# Editing a nanobody against a YlbF family regulator

Target, a YlbF family regulator from Thermoanaerobacteraceae: MSLVLAKALELGAALSKCEELREVREAERAMLEDPAARALIEEFQNCRQELEWARLQGMEPTAEQEEAFRSVRERMNANPHIIRFLEVQERFEKVLQQVNQIISHALYGGCGGGCAGCSGCEE

Starting nanobody: QLQLVESGGGLVQAGGSMRLSCAASGFIRRMSMGWHRQAPGKQRELVAKISDRGTLYDDSVKGRFTISRDNTKNTVYLQMNSLKVEDTAVYYCAAENDIRPDDKEYWGQGTQVTVSS

Predicted complex (target, then binder):
């Protein structure tokens, strides 16, 4: 096993045990166990599907369909379990983004060493 | 940020089969994923979609195409059988969050599928 792959396995283990991922799993469970949150998620998915299929058939969504979609989005933004899940998911996504930024910097950070080619390091 | 990369496209004879893959690089949780296609001179149209609620297919591909998802690989597949010249298009993988009401759609770069007679 190469050193790179060995370190990648260690990173995977760290990610699988990090608090941010644990919080995502716990928040998801709490959200899906809450009947109000489940009902809102189902309603949102139904409304979005109706809008999509109307447009695929060359039709404009009705004003009632658009209002229903707007209404469910507002109610989802007020549900504490849904908000919590979205917040913790965003924190974990940021951890992954930071990991990717570290890797990218290691591979391409030197391309900006002179920084004369800050136009994407084409040089 | 979610990135989608399609693969598996190319040239195939009418009546043939092809499997498209869409690999997602990022954290996929509560996402609907699907395939759209755009034929020359036409608007992009939904082909198939997979979510926690099941699968949806455009009538023109029903019975010939199968969408599936392997969550352990963050990958969605489109198995295309009994291909017709009319299936020629650029095929795009797409994803959207089922829980984040203001989230944007994510799109791949597309893969060309050409069906020759």
């Amino acid at each position: 096993m190469s050193l790179v792959l060995a370190k990648a396995l260690e990173l995977g283990a760290a990610l699988s045990k990090c608090e941010e991922l644990r919080e995502v799993r716990e928040a998801e469970r709490a959200m899906l166990e809450d009947p109000a949150a489940r009902a809102l998620i189902e309603e949102f998915q139904n409304c979005r599907q109706e809008l999509e299929w109307a447009r695929l058939q060359g039709m404009e969504p009705t004003a009632e369909q658009e209002e229903a979609f707007r209404s469910v989005r507002e109610r989802m933004n007020a549900n504490p379990h849904i908000i919590r899940f979205l917040e913790v998911q965003e924190r974990f996504e940021k951890v992954l983004q930071q990991v990717n930024q570290i890797i990218s910097h290691a591979l391409y950070g030197g391309c900006g060493g002179g920084c004369a080619g800050c136009s994407g390091c084409e040089e | 940020q979610l990135q989608l990369v399609e693969s598996g496209g190319g040239l195939v004879q009418a009546g043939g089969s092809m499997r498209l893959s869409c690999a997602a690089s990022g954290f996929i949780r509560r996402m609907s994923m699907g395939w759209h296609r755009q034929a020359p001179g036409k608007q992009r149209e939904l082909v198939a979609k997979i979510s926690d609620r099941g699968t949806l297919y455009d009538d023109s591909v029903k019975g010939r195409f199968t969408i599936s998802r392997d969550n352990t690989k963050n990958t969605v597949y489109l198995q295309m059988n009994s291909l017709k010249v009319e299936d020629t298009a650029v095929y795009y993988c797409a994803a959207e969050n089922d829980i984040r009401p203001d989230d944007k759609e994510y799109w791949g770069q597309g893969t060309q599928v050409t069906v020759s007679s």

The site was helical. The binder's CDR1 lay against target E28 and a largely nonpolar patch including V24, F85 and F92, while CDR2 met target Q45, Q49 and E52. CDR3 passed target R48 and set binder I99 among target M31, I41, F85 and L86.

All structures and binding effects were computed, with none measured experimentally. Numbering is sequential along each chain, not by an antibody scheme. Each variant carried binder edits made to the incumbent, the best design so far.

## 1. F27L, S32Q, D98E

Binder F27 had spanned target L21, V24, Q89, F92, E93 and L96. S32 had grazed target R48, while D98 paired with that arginine and touched target Q45. The variant was predicted to bind worse. L27 reached only target F92, Q32 gained nothing, and E98 lost the salt bridge, suggesting that charge alone was insufficient at position 98.

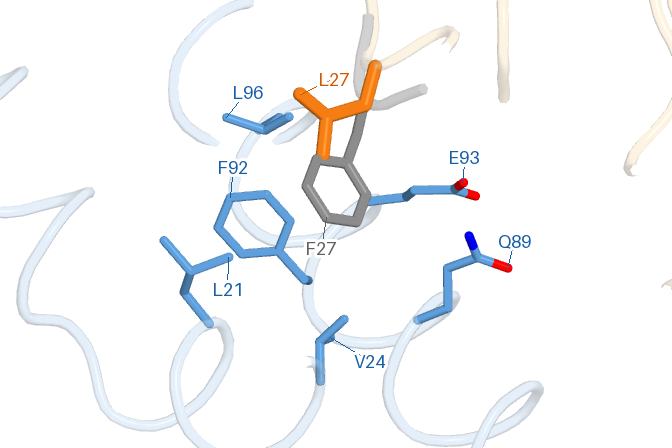
F27L with target L21, V24, F92 and L96, showing the old side chain in gray, the new in orange and target residues in blue. Throughout, dashed lines are the polar contacts of just the one model drawn; a bond that most other predictions lack is treated as absent in the text.

## 2. F27S, R53Y, P101W

F27 had covered the patch around target F92, R53 had contacted target Q45 and N46, and P101 had rested on target R73 and N77. The calculation strongly disfavored this combination and yielded no reliable binding geometry. Removing nonpolar surface from CDR1 or replacing a loop-constraining proline with bulky tryptophan may have contributed.

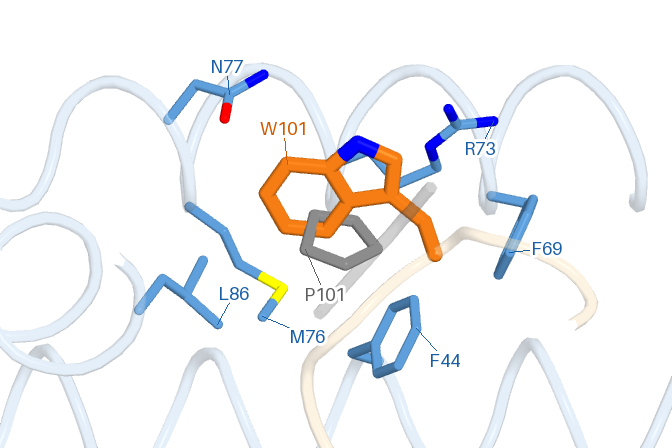
P101W with target F69, R73, M76 and N77.

## 3. N97E, D98Q

Both original residues had engaged target R48, N97 by a backbone hydrogen bond and D98 by a salt bridge. The edits were expected to reduce affinity sharply. The binder could not be placed with confidence, perhaps because a negative charge shifted by one residue no longer suited the arginine.

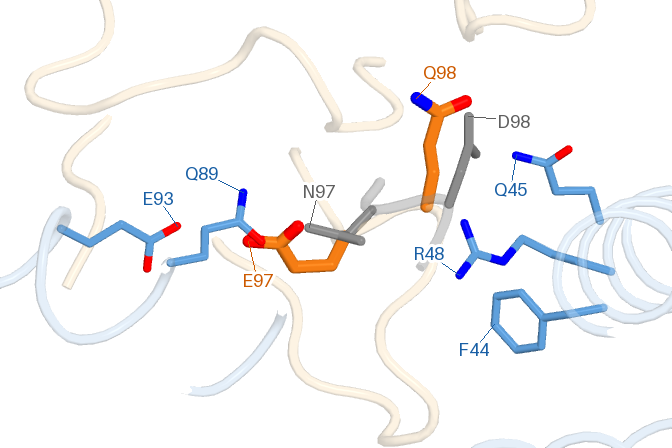
N97E and D98Q with target Q45, R48 and Q89.

## 4. R53G, L56I, D98R

R53 had hydrogen-bonded to target N46, binder L56 had lain against target Q49 and W53, and D98 had paired with target R48. Predicted binding was far worse, and no dependable complex emerged. Repulsion between binder R98 and target R48 was one plausible cause.

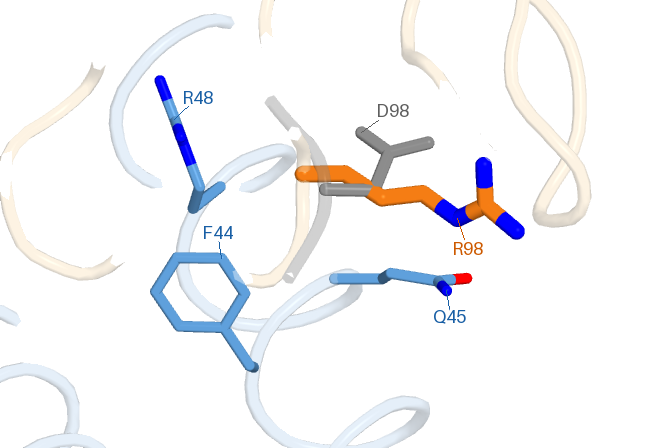
D98R with target F44, Q45 and R48.

## 5. R30V, D98I

R30 had formed a salt bridge with target E28 and touched target L32 and F85, while D98 bridged to target R48. These edits were expected to hurt greatly. The binder's placement became uncertain, possibly because neither aliphatic replacement could satisfy a charged partner.

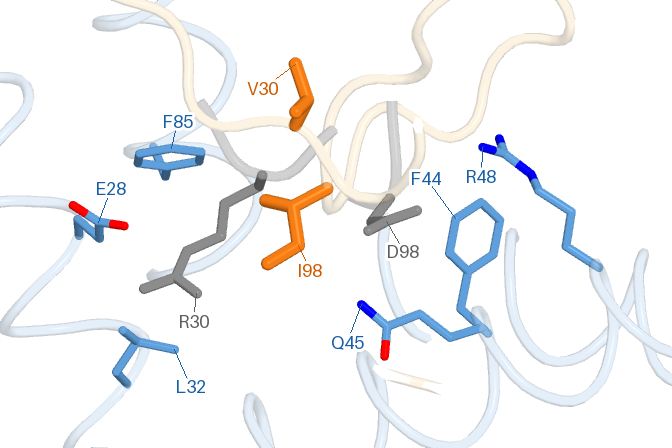
R30V and D98I with target E28, R48 and F85.

## 6. R29S, L56I, E96I

R29 had paired with target E28 and touched target F85, binder L56 had met target Q49 and W53, and E96 had paired with target R48. The variant was disfavored by the calculation. S29 and I56 made only glancing contact, while I96 still leaned on target R48. Lost packing and salt bridges probably shared responsibility.

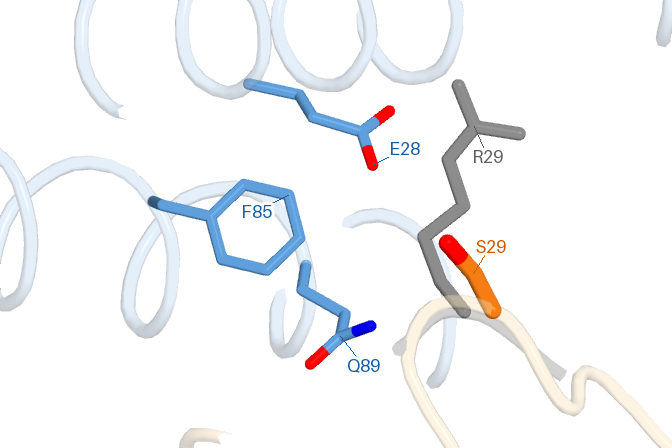
R29S with target E28, F85 and Q89.

## 7. R29Q, P101E

R29 had bridged to target E28, and P101 had made a backbone hydrogen bond to target R73. The pair was expected to reduce affinity. With no trustworthy arrangement to inspect, loss of the arginine's charge and the proline's rigidity remained tentative explanations.

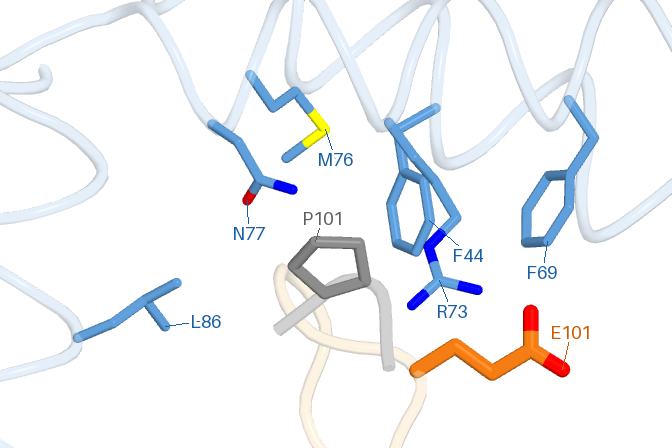
P101E with target R73, M76 and N77.

## 8. E96Q, R100S

E96 had paired with target R48 but sat near the like-charged target E52, and R100 had rested on target L86. This variant was predicted to bind better and became the incumbent. Q96 stayed against target R48, while S100 only brushed target F44 and L86. Binder K49, L56 and P101 gained packing with target E52, L56 and M76, respectively. Relieving repulsion may have outweighed the lost salt bridge, although neither edit was tested alone.

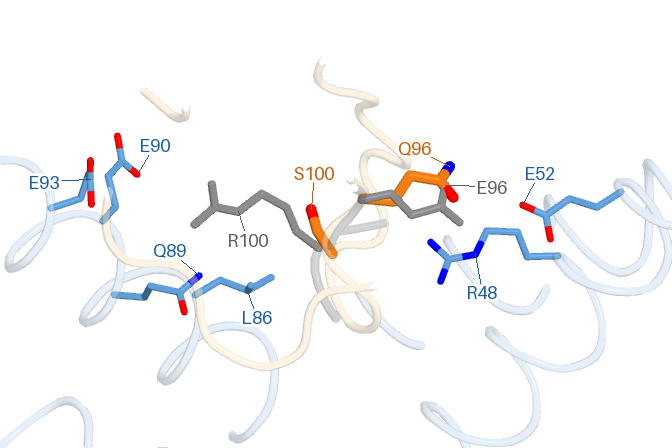
E96Q and R100S with target R48, E52 and L86.

## 9. R30Y, M31Y

R30 had held its salt bridge to target E28, whereas binder M31 had no consistent partner. The calculation favored the tyrosines, and both were carried forward. Y30 hydrogen-bonded to target E28 and lay against target F85, Y31 hydrogen-bonded to target E93, and binder N97 gained a bond to target Q89. Tyrosine plausibly suited this mixed surface by offering a ring for packing and a hydroxyl for the carboxylates.

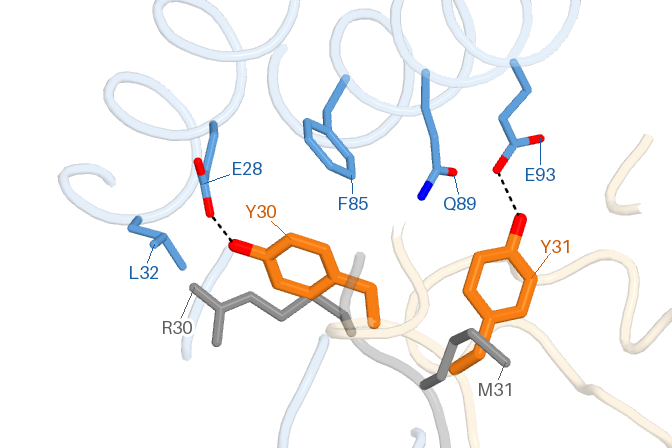
R30Y and M31Y with target E28, F85 and E93.

## 10. G26I, F27L, R53V

G26 had grazed target L96, and F27 by now touched target L21 and F92. R53 had met target Q45 and hydrogen-bonded to target N46 and Q49. Expected to enhance affinity, all three edits entered the incumbent. I26 settled against target E93, L27 kept target F92, and V53 lay on target Q45 and Q49. Binder S32 also gained a hydrogen bond to target R48. The new contacts may have offset those lost. F27L had also appeared in disfavored variant 1, so its own effect remained unresolved.

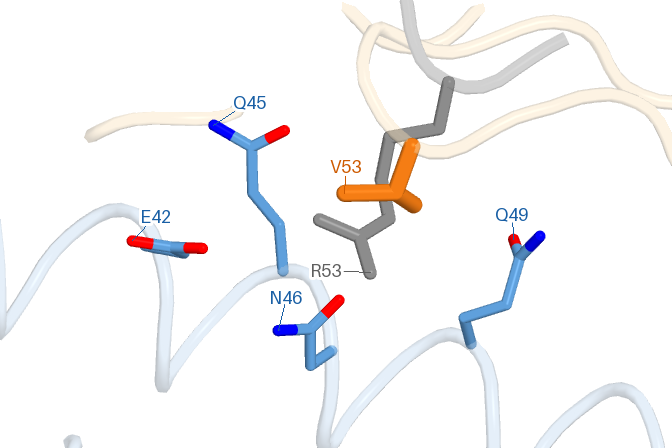
R53V with target Q45, N46 and Q49.

## 11. Y30R, Y31M

Y30 had contacted target V24, E28 and F85, and Y31 had bonded to target E93. Restoring the starting residues was expected to hurt substantially. R30 recovered its salt bridge to target E28, but binder M31 found no lasting contact. This mirrored variant 9 and suggested that the tyrosine pair offered more than the ionic interaction did.

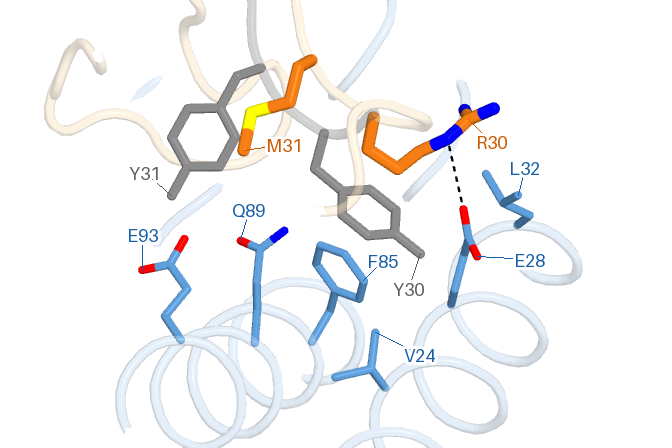
Y30R and Y31M with target V24, E28, F85 and E93.

## 12. N97H, S100R

N97 had hydrogen-bonded to target R48 and Q89, and S100 had sat against target L86. The variant was predicted to bind far worse. Yet H97 kept both bonds, and R100 added a hydrogen bond to target Q89 and a salt bridge to target E93. These local contacts did not explain the result, though CDR2's lost packing with target Q49 hinted at a shifted binder.

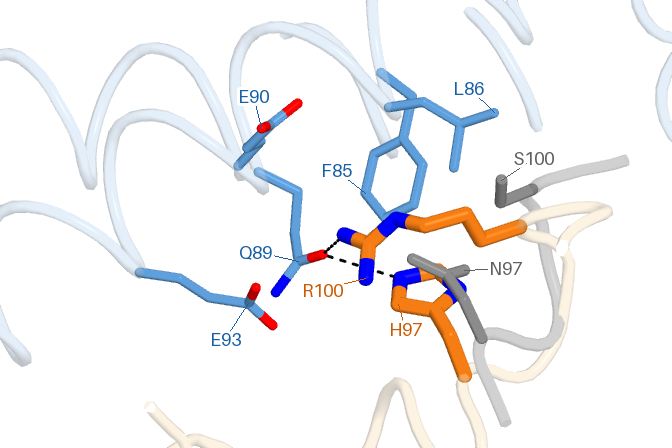
N97H and S100R with target L86, Q89 and E93.

## 13. L27I, Y31N

L27 had touched target F92, and Y31 had engaged target E93. The calculation strongly disfavored the pair. Neither replacement maintained contact, perhaps because isoleucine branches nearer the backbone and asparagine lacks tyrosine's reach.

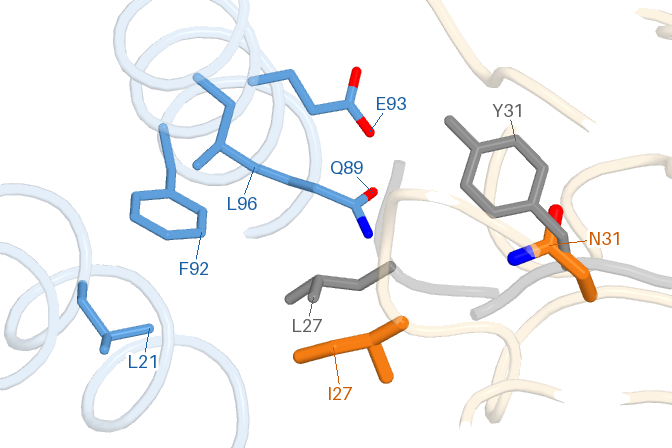
L27I and Y31N with target F92 and E93.

## 14. V53Y, N97Q

V53 had lain on target Q45 and Q49, while N97 bonded to target R48 and Q89. A large reduction in affinity was expected. Y53 met target I41 and Q45, and binder Q97 retained both bonds. However, binder S32 lost its bond to target R48 and binder L56 left target Q49, suggesting that the larger side chains disturbed their neighbors.

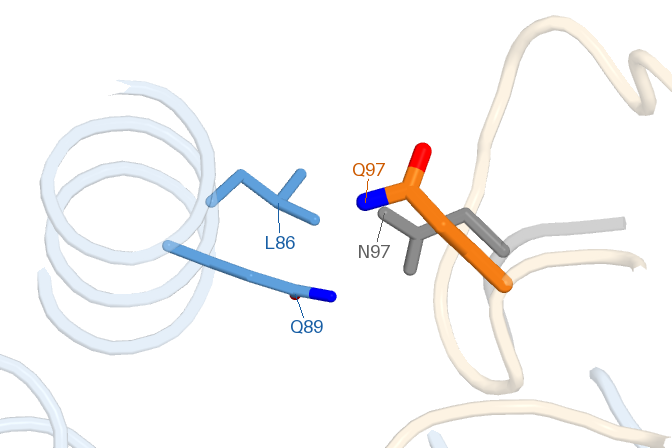
N97Q with target L86 and Q89.

## 15. Y30F, G54A, I99R

Y30 had hydrogen-bonded to target E28, G54 had skimmed target Q49, and I99 had nestled among target M31, I41, F85 and L86. The edits were expected to hurt. F30 kept its packing without the hydrogen bond, A54 changed little, and R99 lost target L86. The missing hydroxyl and a charge in nonpolar surroundings were both plausible costs.

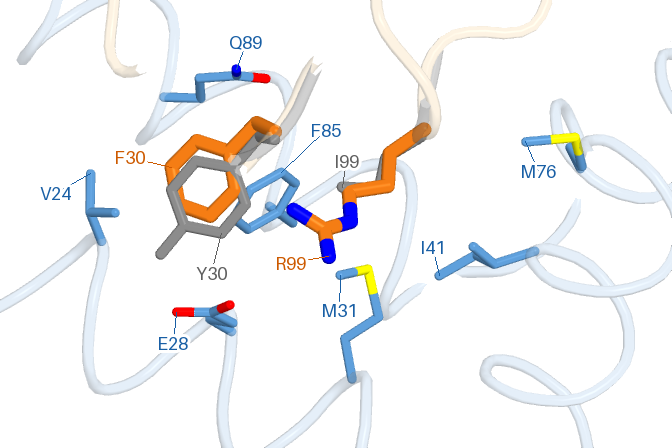
Y30F and I99R with target E28, M31, I41 and F85.

## 16. K49D, G54T

K49 had paired with target E52 despite lying near target R48, and G54 had brushed target Q49. The variant was predicted to bind much worse. D49 lost the salt bridge, and T54 met target Q49 while binder V53 lost that contact. A short acid was probably a poor replacement opposite a glutamate.

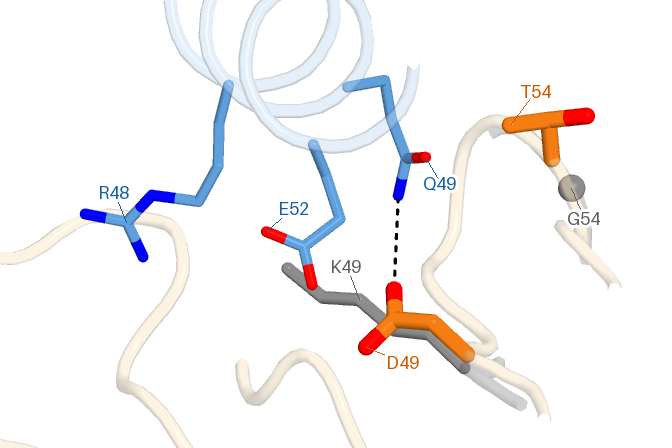
K49D and G54T with target R48, Q49 and E52.

## 17. Y30H, D58P

Y30 had engaged target V24, E28 and F85, while D58 scarcely reached target L56. Predicted binding was essentially unchanged, and the incumbent stayed. H30 lost target V24 but kept the bond to target E28 and the packing with target F85, consistent with a hydrogen-bonding ring sufficing here. P58 remained peripheral.

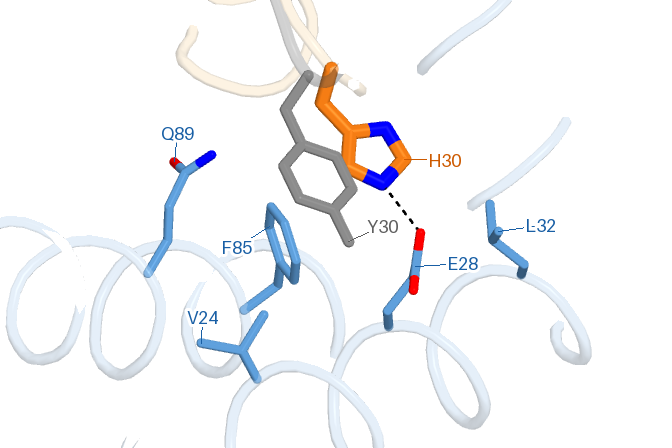
Y30H with target V24, E28 and F85.

## 18. R29G, V53R, S100R

R29 had bridged to target E28, V53 had touched target Q45 and Q49, and S100 had met target L86. This set was heavily disfavored by the calculation. G29 lost contact, R53 exchanged packing with target Q49 for a bond to target N46, and R100 kept target L86. The missing salt bridge likely mattered, but its cost could not be separated from the two reversions.

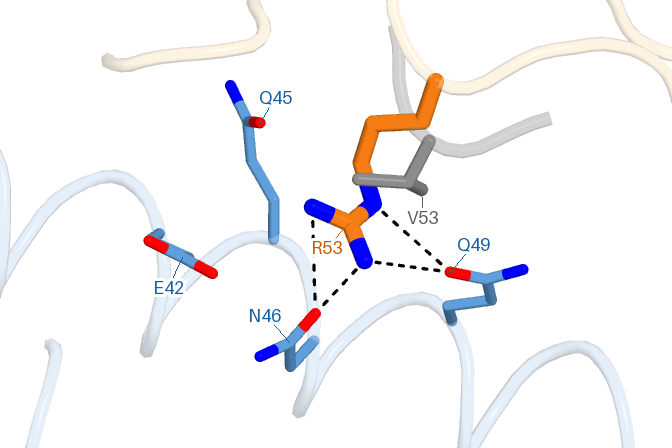
V53R with target Q45, N46 and Q49.

## 19. D98P, D103I

D98 had contacted target Q45 and paired with target R48, and D103 had rested on target F69. The edits were expected to reduce affinity markedly. P98 made only a backbone hydrogen bond to target R48, and I103 merely grazed target R48 and F69. Loss of the aspartate's salt bridge was again a likely contributor.

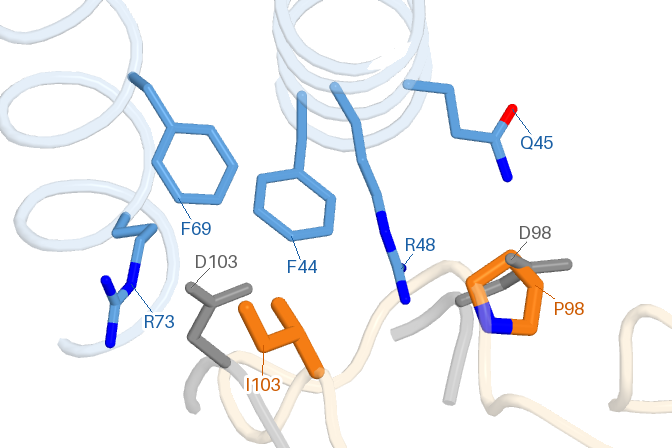
D98P and D103I with target Q45, R48 and F69.

## The resulting design and what the predictions favor

Variant 10 was the best overall and was predicted to bind far better than the start, with a confidently modelled interface. It carried G26I, F27L, R30Y, M31Y, R53V, E96Q and R100S.

Final nanobody: QLQLVESGGGLVQAGGSMRLSCAASILIRYYSMGWHRQAPGKQRELVAKISDVGTLYDDSVKGRFTISRDNTKNTVYLQMNSLKVEDTAVYYCAAQNDISPDDKEYWGQGTQVTVSS

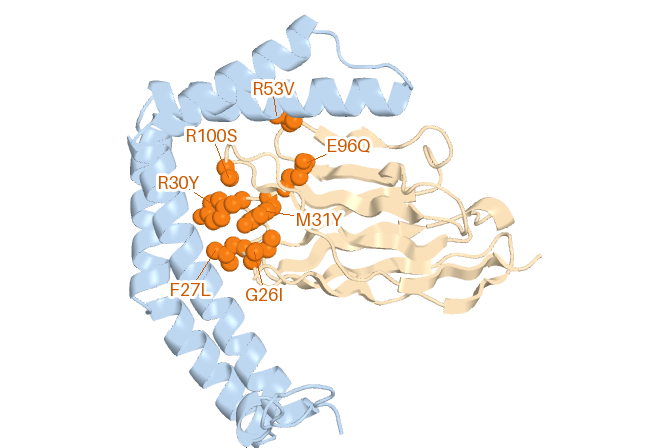
The final complex, with the target in pale blue, the binder in pale orange and side chains that differ from the start as orange spheres.

Because edits came in groups, preferences at single positions are inferences. The predictions most clearly favor tyrosines together at binder positions 30 and 31, packing against and hydrogen-bonding to target E28 and E93, with histidine apparently tolerated at 30. They also favor keeping the salt bridges from binder R29, K49 and D98 to target E28, E52 and R48, respectively. In the binder, nonpolar I26, L27, V53, L56, I99 and P101 supply packing, alongside neutral Q96, compact N97 and small S100.

The predictions argue against replacing binder D98, even with glutamate, since every variant that did so was disfavored. They also caution against a charge at binder position 99, an acid at 49, larger residues at 97 or 100, and giving up the CDR1 tyrosines to regain a salt bridge.